The target is the ribonuclease VapC from Alphaproteobacteria.

Target sequence: MIVDASVALQWLVQEDGSDAALALLDEGPLTAPDLIFPEVANGLWKKVQRGELQRLPDTLGRLGSILDRIEPTAPCLERATAIAVELRHSAYDCFYLALAEVMDDVVVTSDRKLLRRCADTAFAARLRTLGATA

Starting minibinder: NPLPPSGREAARLARATERHSILGEGLLREKGLSLEGPRAQEFFEAMKTRPRAAYEALRDWVNAQ

This is the structural model for those sequences.
């Protein structure tokens, strides 16, 4: 399965939904595009700026060790851009959809905007909601 | 997957153990707890059979402090 920054942040910072994210660590393999790292960094920076996080988690530097595969984003550039234009959605999220197509896999996410944007499209089959009833 | 079913299960448990160990060690360090202290030893012992439950128990104990 492919995981995104919303899932990774729940591993690194205890939040609502963290139990569902922990359950994924029993599953495998865990894949992400290398885009996940700047996205996680930006998410943590925002949490500190908002006062939601007092210090960076000690596990931040070990995120790559939690993942089994880290895929380059460059091969997905054309497809991710086409998806972003079609969906009228952030290109960053569409790299995950492009990778899921290439790998014939699904993205596990808690991003409700992404889930809603894809719900009535063929991309709905490429998404799995984190914390949905199993 | 080139491993037989019993080997795949052992590999899955080993990866789950490694991932939860990473998170648990981070939690111990964030609270200033020794990795050789009694709380850490209890965590590592529980990790041998129930990695997620061991992490959740450590997290719950830490949050109650």
């Amino acid at each position: 399965m492919i995981v995104d920054a919303s899932v990774a942040l729940q591993w690194l910072v205890q939040e609502d939904g963290s139990d569902a994210a922990l359950a994924l660590l029993d599953e495998g393999p865990l894949t992400a595009p290398d885009l996940i790292f700047p996205e996680v960094a930006n998410g943590l920076w925002k949490k500190v700026q908002r006062g939601e996080l007092q210090r960076l988690p000690d596990t931040l530097g070990r995120l790559g060790s939690i993942l089994d595969r880290i895929e380059p984003t460059a091969p997905c550039l054309e497809r991710a851009t086409a998806i972003a234009v079609e969906l009228r959605h952030s290109a960053y999220d569409c790299f995950y959809l492009a990778l899921a197509e290439v790998m014939d896999d699904v993205v596990v996410t808690s991003d409700r905007k992404l889930l809603r944007r894809c719900a009535d499209t063929a991309f709905a089959a490429r998404l799995r909601t984190l914390g949905a009833t199993a | 997957n080139p491993l037989p079913p019993s080997g795949r299960e052992a590999a899955r448990l080993a990866r789950a153990t490694e991932r939860h160990s990473i998170l648990g060690e981070g939690l111990l360090r964030e609270k200033g707890l020794s990795l050789e202290g009694p709380r850490a030893q209890e965590f590592f012992e529980a990790m041998k059979t129930r990695p997620r439950a061991a992490y959740e128990a450590l997290r719950d104990w830490v949050n109650a402090q």

Every structure here is computed, and every verdict on binding comes from assessing those modelled interfaces rather than from measurement.

## Trial 1: Positions 30, 55 and 56

The first replacements in the binder are E30→K + Y55→W + E56→D. E30, in helix 1, hydrogen-bonds with target D58. In helix 3, Y55 rests against target L22, and E56 sits near the like-charged target D19.

The variant is predicted to bind far worse, so the starting sequence remains the working design. W55 reaches target Q14 as well as L22, but K30 only grazes D58, D56 still faces D19, and binder R52 loses its salt bridge to target D26. No single replacement can be blamed.

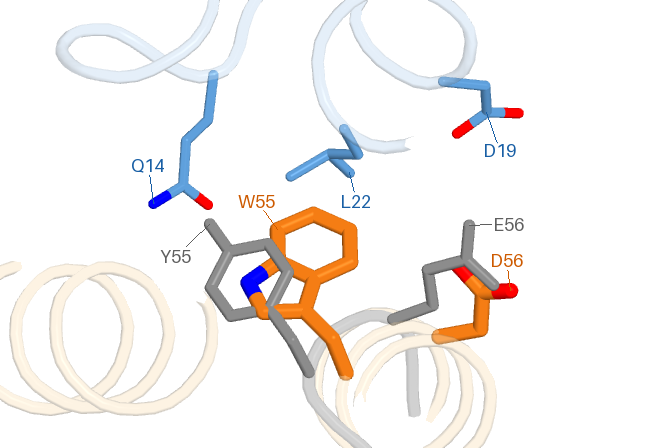
Y55→W and E56→D near target Q14, D19 and L22, with old side chains in gray, new ones in orange and target residues in blue. These views use one predicted model apiece and draw its polar contacts as dashes; a bond that most other predictions lack is treated as absent in the text.

## Trial 2: Trading arginines and tyrosines

Next comes R12→Y + R19→Y + Y55→R. Binder R12 hydrogen-bonds to the backbone of target D26, and Y55 touches target L22. Binder R19 lies against target L25, L30 and I66, hydrogen-bonds to nearby backbone and forms a salt bridge with target D68.

The predicted loss is large, and the set is dropped. The binder has no reliable placement, so its new contacts cannot be read. Removing the well-connected R19 is a plausible contributor.

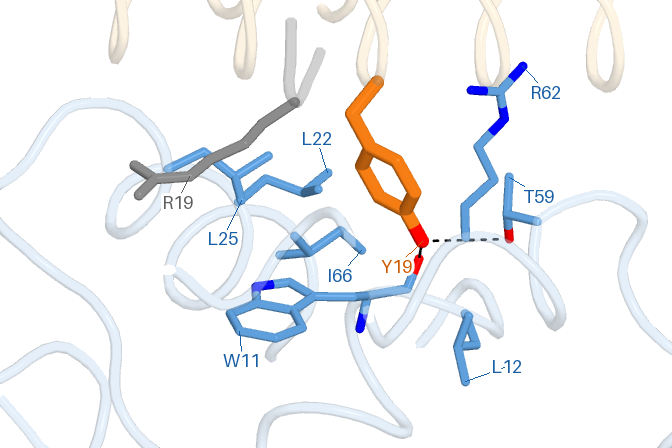
R19→Y amid target residues including L25, T59 and I66.

## Trial 3: Tyrosine at 22

I22→Y changes a helix 1 residue that nestles against target R62, S65 and I66.

It ranks about the same, and isoleucine stays. The tyrosine keeps R62 and S65 but gives up I66, so the larger ring seems to offer no net advantage.

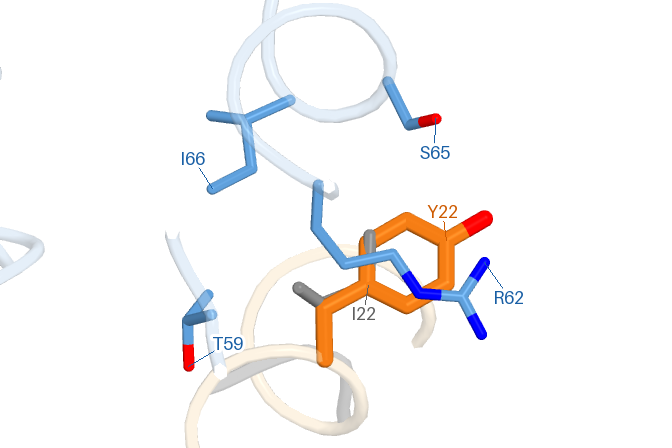
I22→Y beside target T59, R62, S65 and I66.

## Trial 4: Polar side chains along helix 1

R12→Q + R19→E + L23→E alters both arginines from trial 2, with their links to target D26 and D68, and a leucine that touches target L25.

This combination ranks far worse and is discarded. Again, no trustworthy bound arrangement emerges. In the earlier arrangement, E19 would face a negative D68 and E23 would bring charge to a greasy surface, and either could be costly.

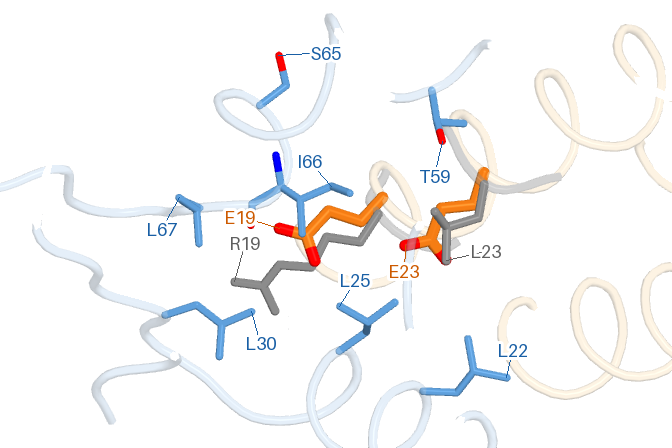
R19→E and L23→E near target L25, L30 and I66, with the variant laid onto the earlier design's pose.

## Trial 5: Tyrosine at 20

H20→Y enlarges a helix 1 ring that leans on target L25.

The result is a predicted gain, and Y20 enters the working design. The tyrosine lies against target L25 and D26, hydrogen-bonding to D26 and to the backbone of target L22. Binder L23 slips off L25, but the broader ring and its new bonds apparently more than compensate.

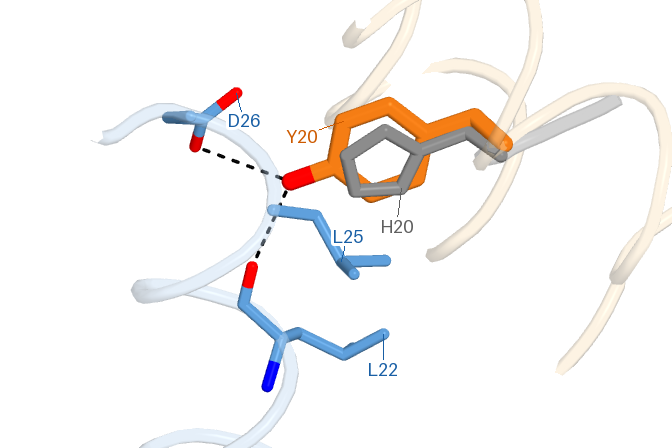
H20→Y next to target L22, L25 and D26.

## Trial 6: Glutamate at 20

Y20→E puts an acid in place of that ring and its contacts with target L22, L25 and D26.

The change is computed to be strongly unfavorable, so tyrosine is retained. E20 makes none of the ring's contacts and sits close to the negative D26. Lost packing and charge repulsion probably add up.

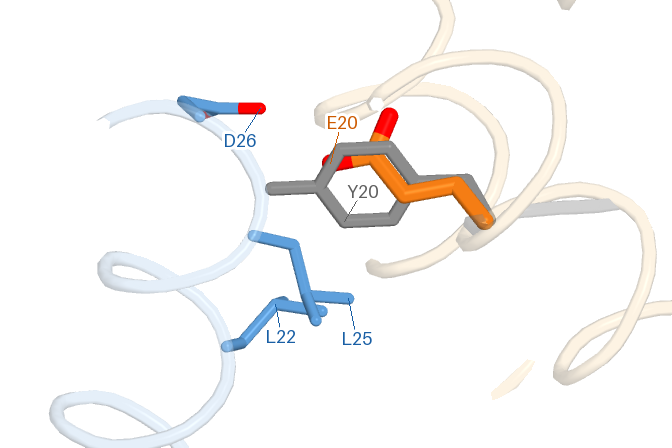
Y20→E with target L22, L25 and D26.

## Trial 7: Phenylalanine at 55

Y55→F removes the hydroxyl from a binder residue that now hydrogen-bonds to target Q14 while resting on target L22.

Predicted binding is essentially unchanged, and Y55 stays. The phenylalanine touches both Q14 and L22, suggesting that the hydrogen bond is dispensable while the ring remains.

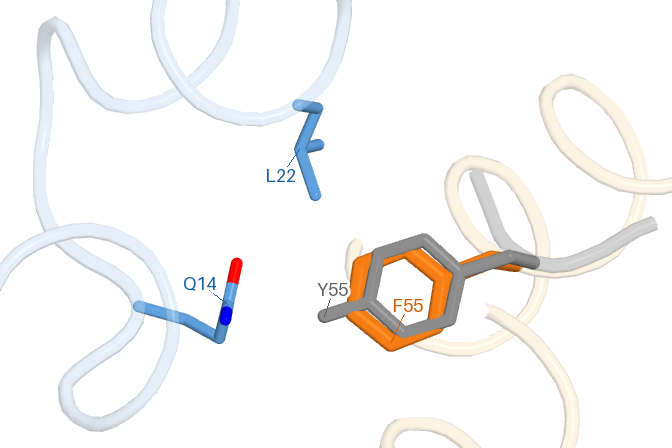
Y55→F against target Q14 and L22.

## Trial 8: Positions 23, 30 and 59

In L23→M + E30→P + R59→D, binder L23 starts out only brushing a patch that includes target W11, L22 and L25. The backbone of E30 hydrogen-bonds to target D58, and R59, in helix 3, pairs with target D19.

The trio ranks worse and is not kept. M23 settles against W11 and L22. However, P30, lacking an amide hydrogen, touches D58 without bonding to it, and D59 finds no steady partner. Those polar losses may outweigh the added packing.

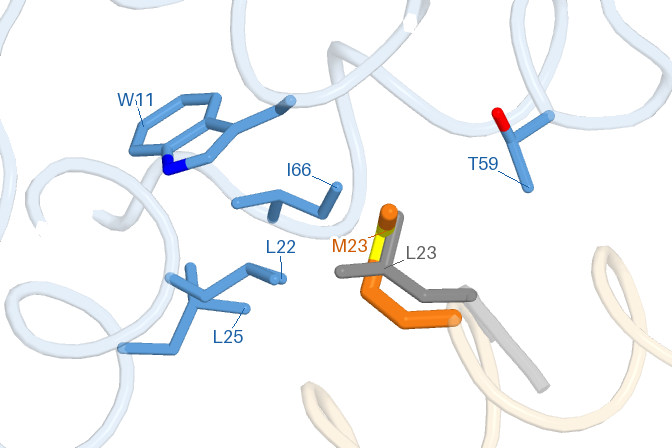
L23→M among target W11, L22, L25, T59 and I66.

## Trial 9: Positions 17, 20 and 30

T17→I + Y20→F + E30→D stays within helix 1. T17 has no lasting target contact, Y20 has its packing and hydrogen bonds around target L22, L25 and D26, and E30 bonds to target D58.

This variant is predicted to bind better, and all three replacements join the working design. F20 lies against L22 and L25, while D30 fits against target P57 and D58 and hydrogen-bonds to the latter's backbone. I17 still has no steady contact. The credit cannot be divided, but position 20 evidently can do without a hydroxyl.

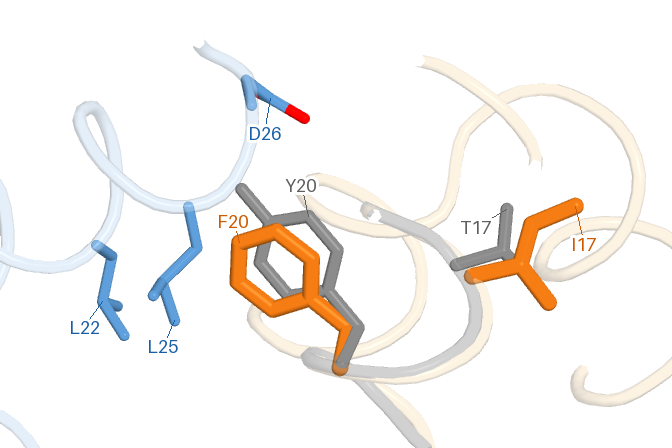
Y20→F and T17→I, shown with target L22, L25 and D26.

## Trial 10: Lysine at 19

R19→K swaps one positive side chain for another. The binder's arginine touches target L25, L30 and I66, bonds to the L25 and I66 backbones, and pairs with target D68.

The two rank about equally, and arginine remains. K19 preserves the salt bridge, the I66 backbone bond and the packing with L25 and I66. Nearby, binder R15 loses its backbone bonds to the target, while binder R12 gains a salt bridge to target D26. A long, positively tipped chain seems sufficient at 19.

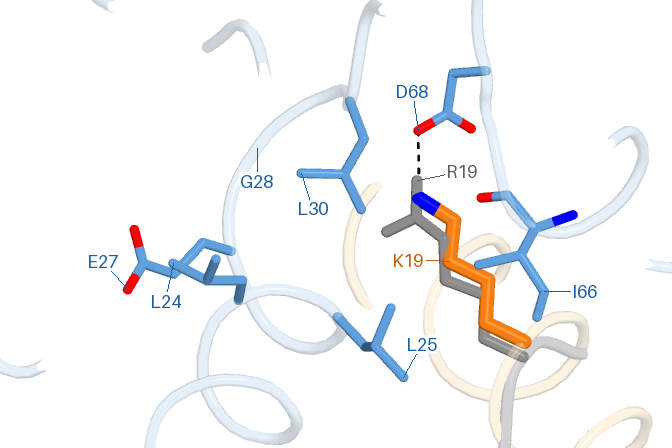
R19→K near target L25, L30, I66 and D68.

## Trial 11: Position 55 in a new background

Y55→F is tried on the updated working design, where the tyrosine still bonds to target Q14 and touches target L22.

Once more there is no clear predicted difference, so Y55 is kept. F55 contacts only L22 this time, further evidence that the Q14 bond adds little.

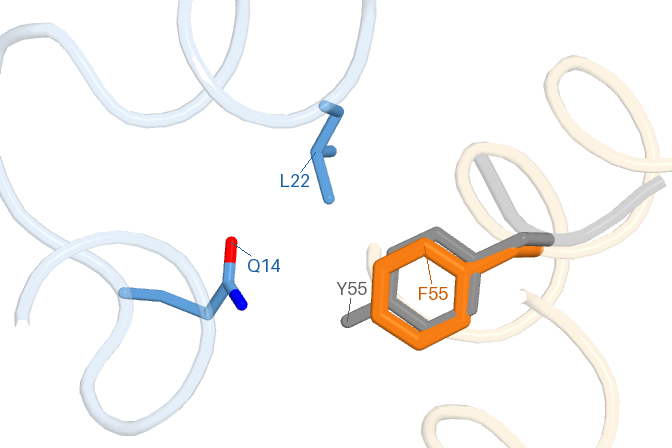
Y55→F alongside target Q14 and L22.

## Trial 12: Lysine at 30

D30→K reverses the charge of the binder residue that meets target P57 and D58.

The ranking holds level, and D30 stays. The lysine leaves those partners for a salt bridge with target E15, while binder E25 loses its bridge to target R62. The gains and losses appear to cancel.

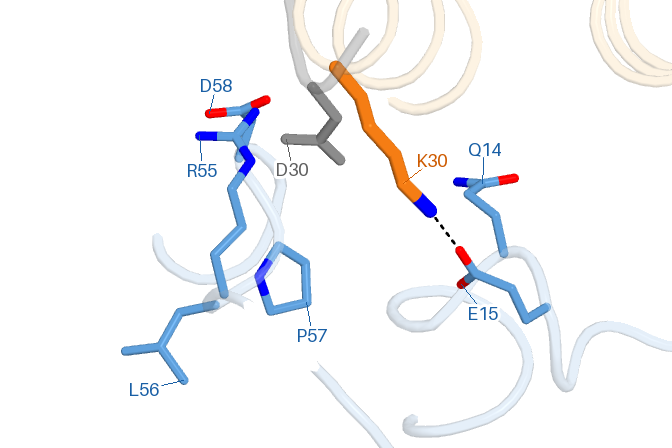
D30→K with target residues including E15, P57 and D58.

## Trial 13: Arginine at 60

D60→R reverses a charge in helix 3, at a position with no persistent target contact.

The replacement is computed to be neutral and is left out. R60 finds no steady partner either, which likely explains the indifference, although neighboring binder R59 picks up a hydrogen bond to target Q14.

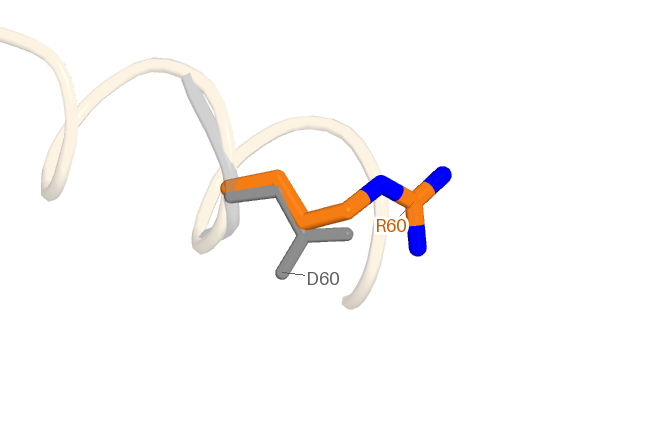
D60→R, with no target residue close enough to be drawn.

## Trial 14: Leucine at 56

E56→L replaces the helix 3 glutamate that sits near the negative target D19.

The leucine variant ranks better and becomes the working design. L56 itself only skims target D19 and L22, so relief of charge repulsion is a likelier reason than direct packing. Helix 1 contacts also adjust: binder I22 regains target S65, and binder L23 moves from target L25 to T59 and I66.

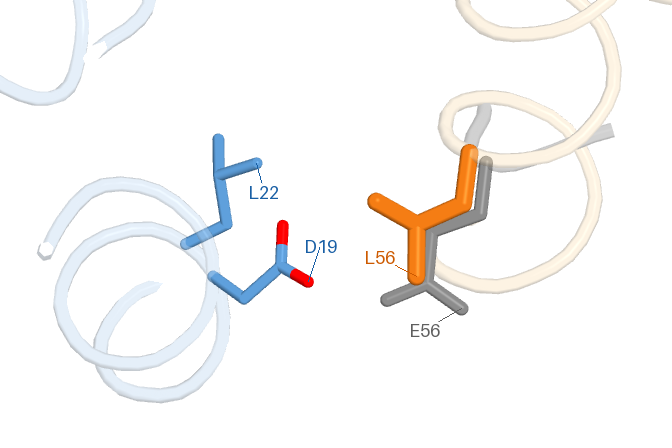
E56→L near target D19 and L22.

## Trial 15: Positions 12, 26 and 55

The replacements are R12→L + G26→T + Y55→Q. Binder R12 lies along target D26 and E27, G26 in helix 1 comes just within reach of target D58, T59 and R62, and Y55 covers target L22.

A large predicted loss follows, and none is adopted. T26 hydrogen-bonds to T59, but L12 and Q55 hold no steady contacts, and binder I22 and L23 lose the packing they just gained. Threonine may crowd a spot suited to glycine, though the loss of the arginine or the ring could matter as much.

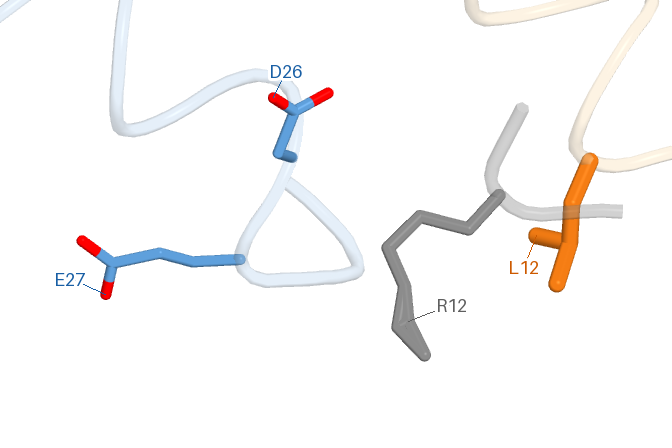
R12→L beside target D26 and E27.

## Trial 16: Histidine at 29

R29→H alters a helix 1 arginine that touches and forms a salt bridge with target D58, but also sits near the positive target R62.

Predicted binding scarcely moves, so R29 remains. Histidine still touches D58, and losing the attraction may be offset by losing the repulsion.

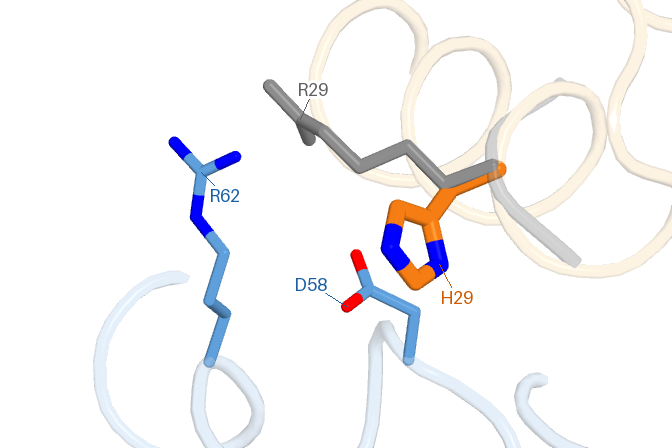
R29→H with target D58 and R62.

## Trial 17: Leucine at 30

D30→L puts a hydrophobic side chain where the binder's aspartate touches target P57 and D58 and bonds to the D58 backbone.

It is predicted to bind worse, and aspartate is kept. The leucine turns to target R55, and although its own backbone bonds to D58, binder R29 loses its salt bridge there. Since lysine was tolerated, this loop may prefer a side chain able to make a polar contact, whichever its charge.

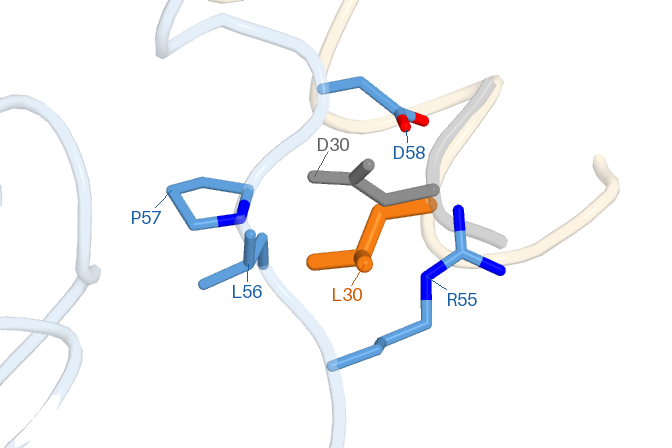
D30→L by target R55, L56, P57 and D58.

## Trial 18: Positions 12, 20 and 56

R12→K + F20→H + L56→E changes the arginine beside target D26 and E27, the ring on target L22 and L25, and the leucine near target D19. The latter two return to their starting identities.

Together they are computed to be unfavorable, and the working design stands. K12 has no stable contact, H20 reaches only L25, and E56 again sits by the like-charged D19. This agrees with trials 5 and 14, without separating the three effects.

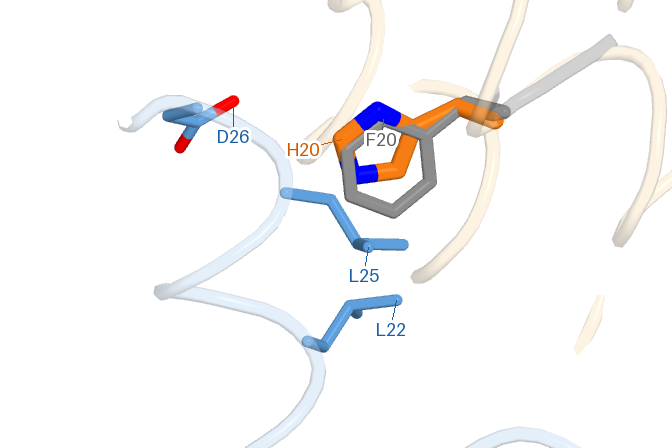
F20→H against target L22, L25 and D26.

## Trial 19: Methionine at 19

R19→M keeps a long side chain but removes the charged tip that bonds to the backbone of target L25 and I66 and pairs with target D68.

Methionine ranks worse and is not adopted. The binder shifts, and M19 settles among target W11, L25, T59 and I66 with none of those polar links. Given that lysine was tolerated, the positive tip probably helps hold helix 1 in position.

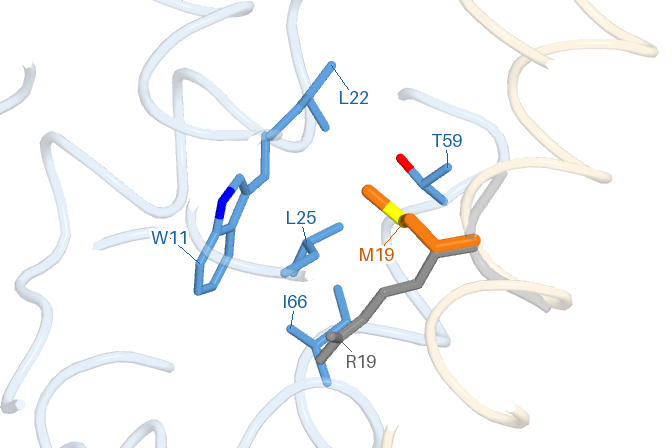
R19→M among target W11, L22, L25, T59 and I66, with the old binder laid onto the new pose.

## What this target wants

The best design is the one from trial 14, differing from the start by T17→I + H20→F + E30→D + E56→L. It is predicted to bind far better than the starting sequence, with a confidently modelled interface.

Final sequence: NPLPPSGREAARLARAIERFSILGEGLLRDKGLSLEGPRAQEFFEAMKTRPRAAYLALRDWVNAQ

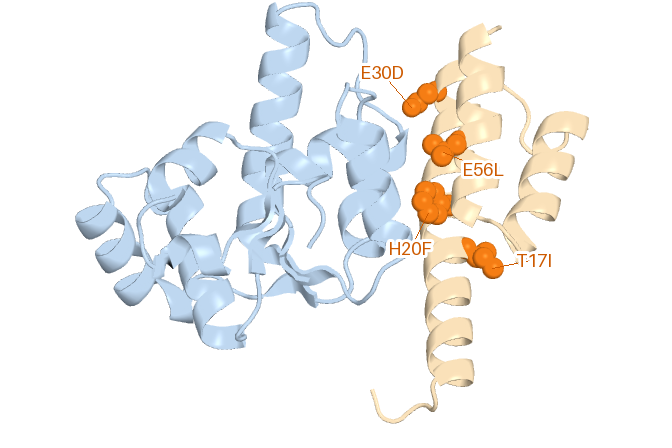
The whole final complex, with the target in pale blue, the binder in pale orange and side chains that differ from the start as orange spheres.

The predictions favor a binder that covers the target's hydrophobic L22, L25 and I66 while pairing with the acids around them. In helix 1, binder position 19 wants arginine or lysine, long enough to cross L25 and I66 and pair with target D68. Position 20 favors phenylalanine or tyrosine over L22 and L25. Binder I22 and L23 complete the packing around target I66, and position 30 does better with aspartate or lysine than with leucine.

In helix 3, tyrosine and phenylalanine serve equally at 55, and position 56 prefers leucine to an acid beside target D19. Binder R15, R52 and R59 form salt bridges with target D68, D26 and D19 respectively, and R12 lies along target D26 and E27, though none of these was tested alone.

The predictions argue against acids at binder positions 20 and 56, which face negative target residues, and against giving up the positive charge at 19, even for new hydrophobic contacts.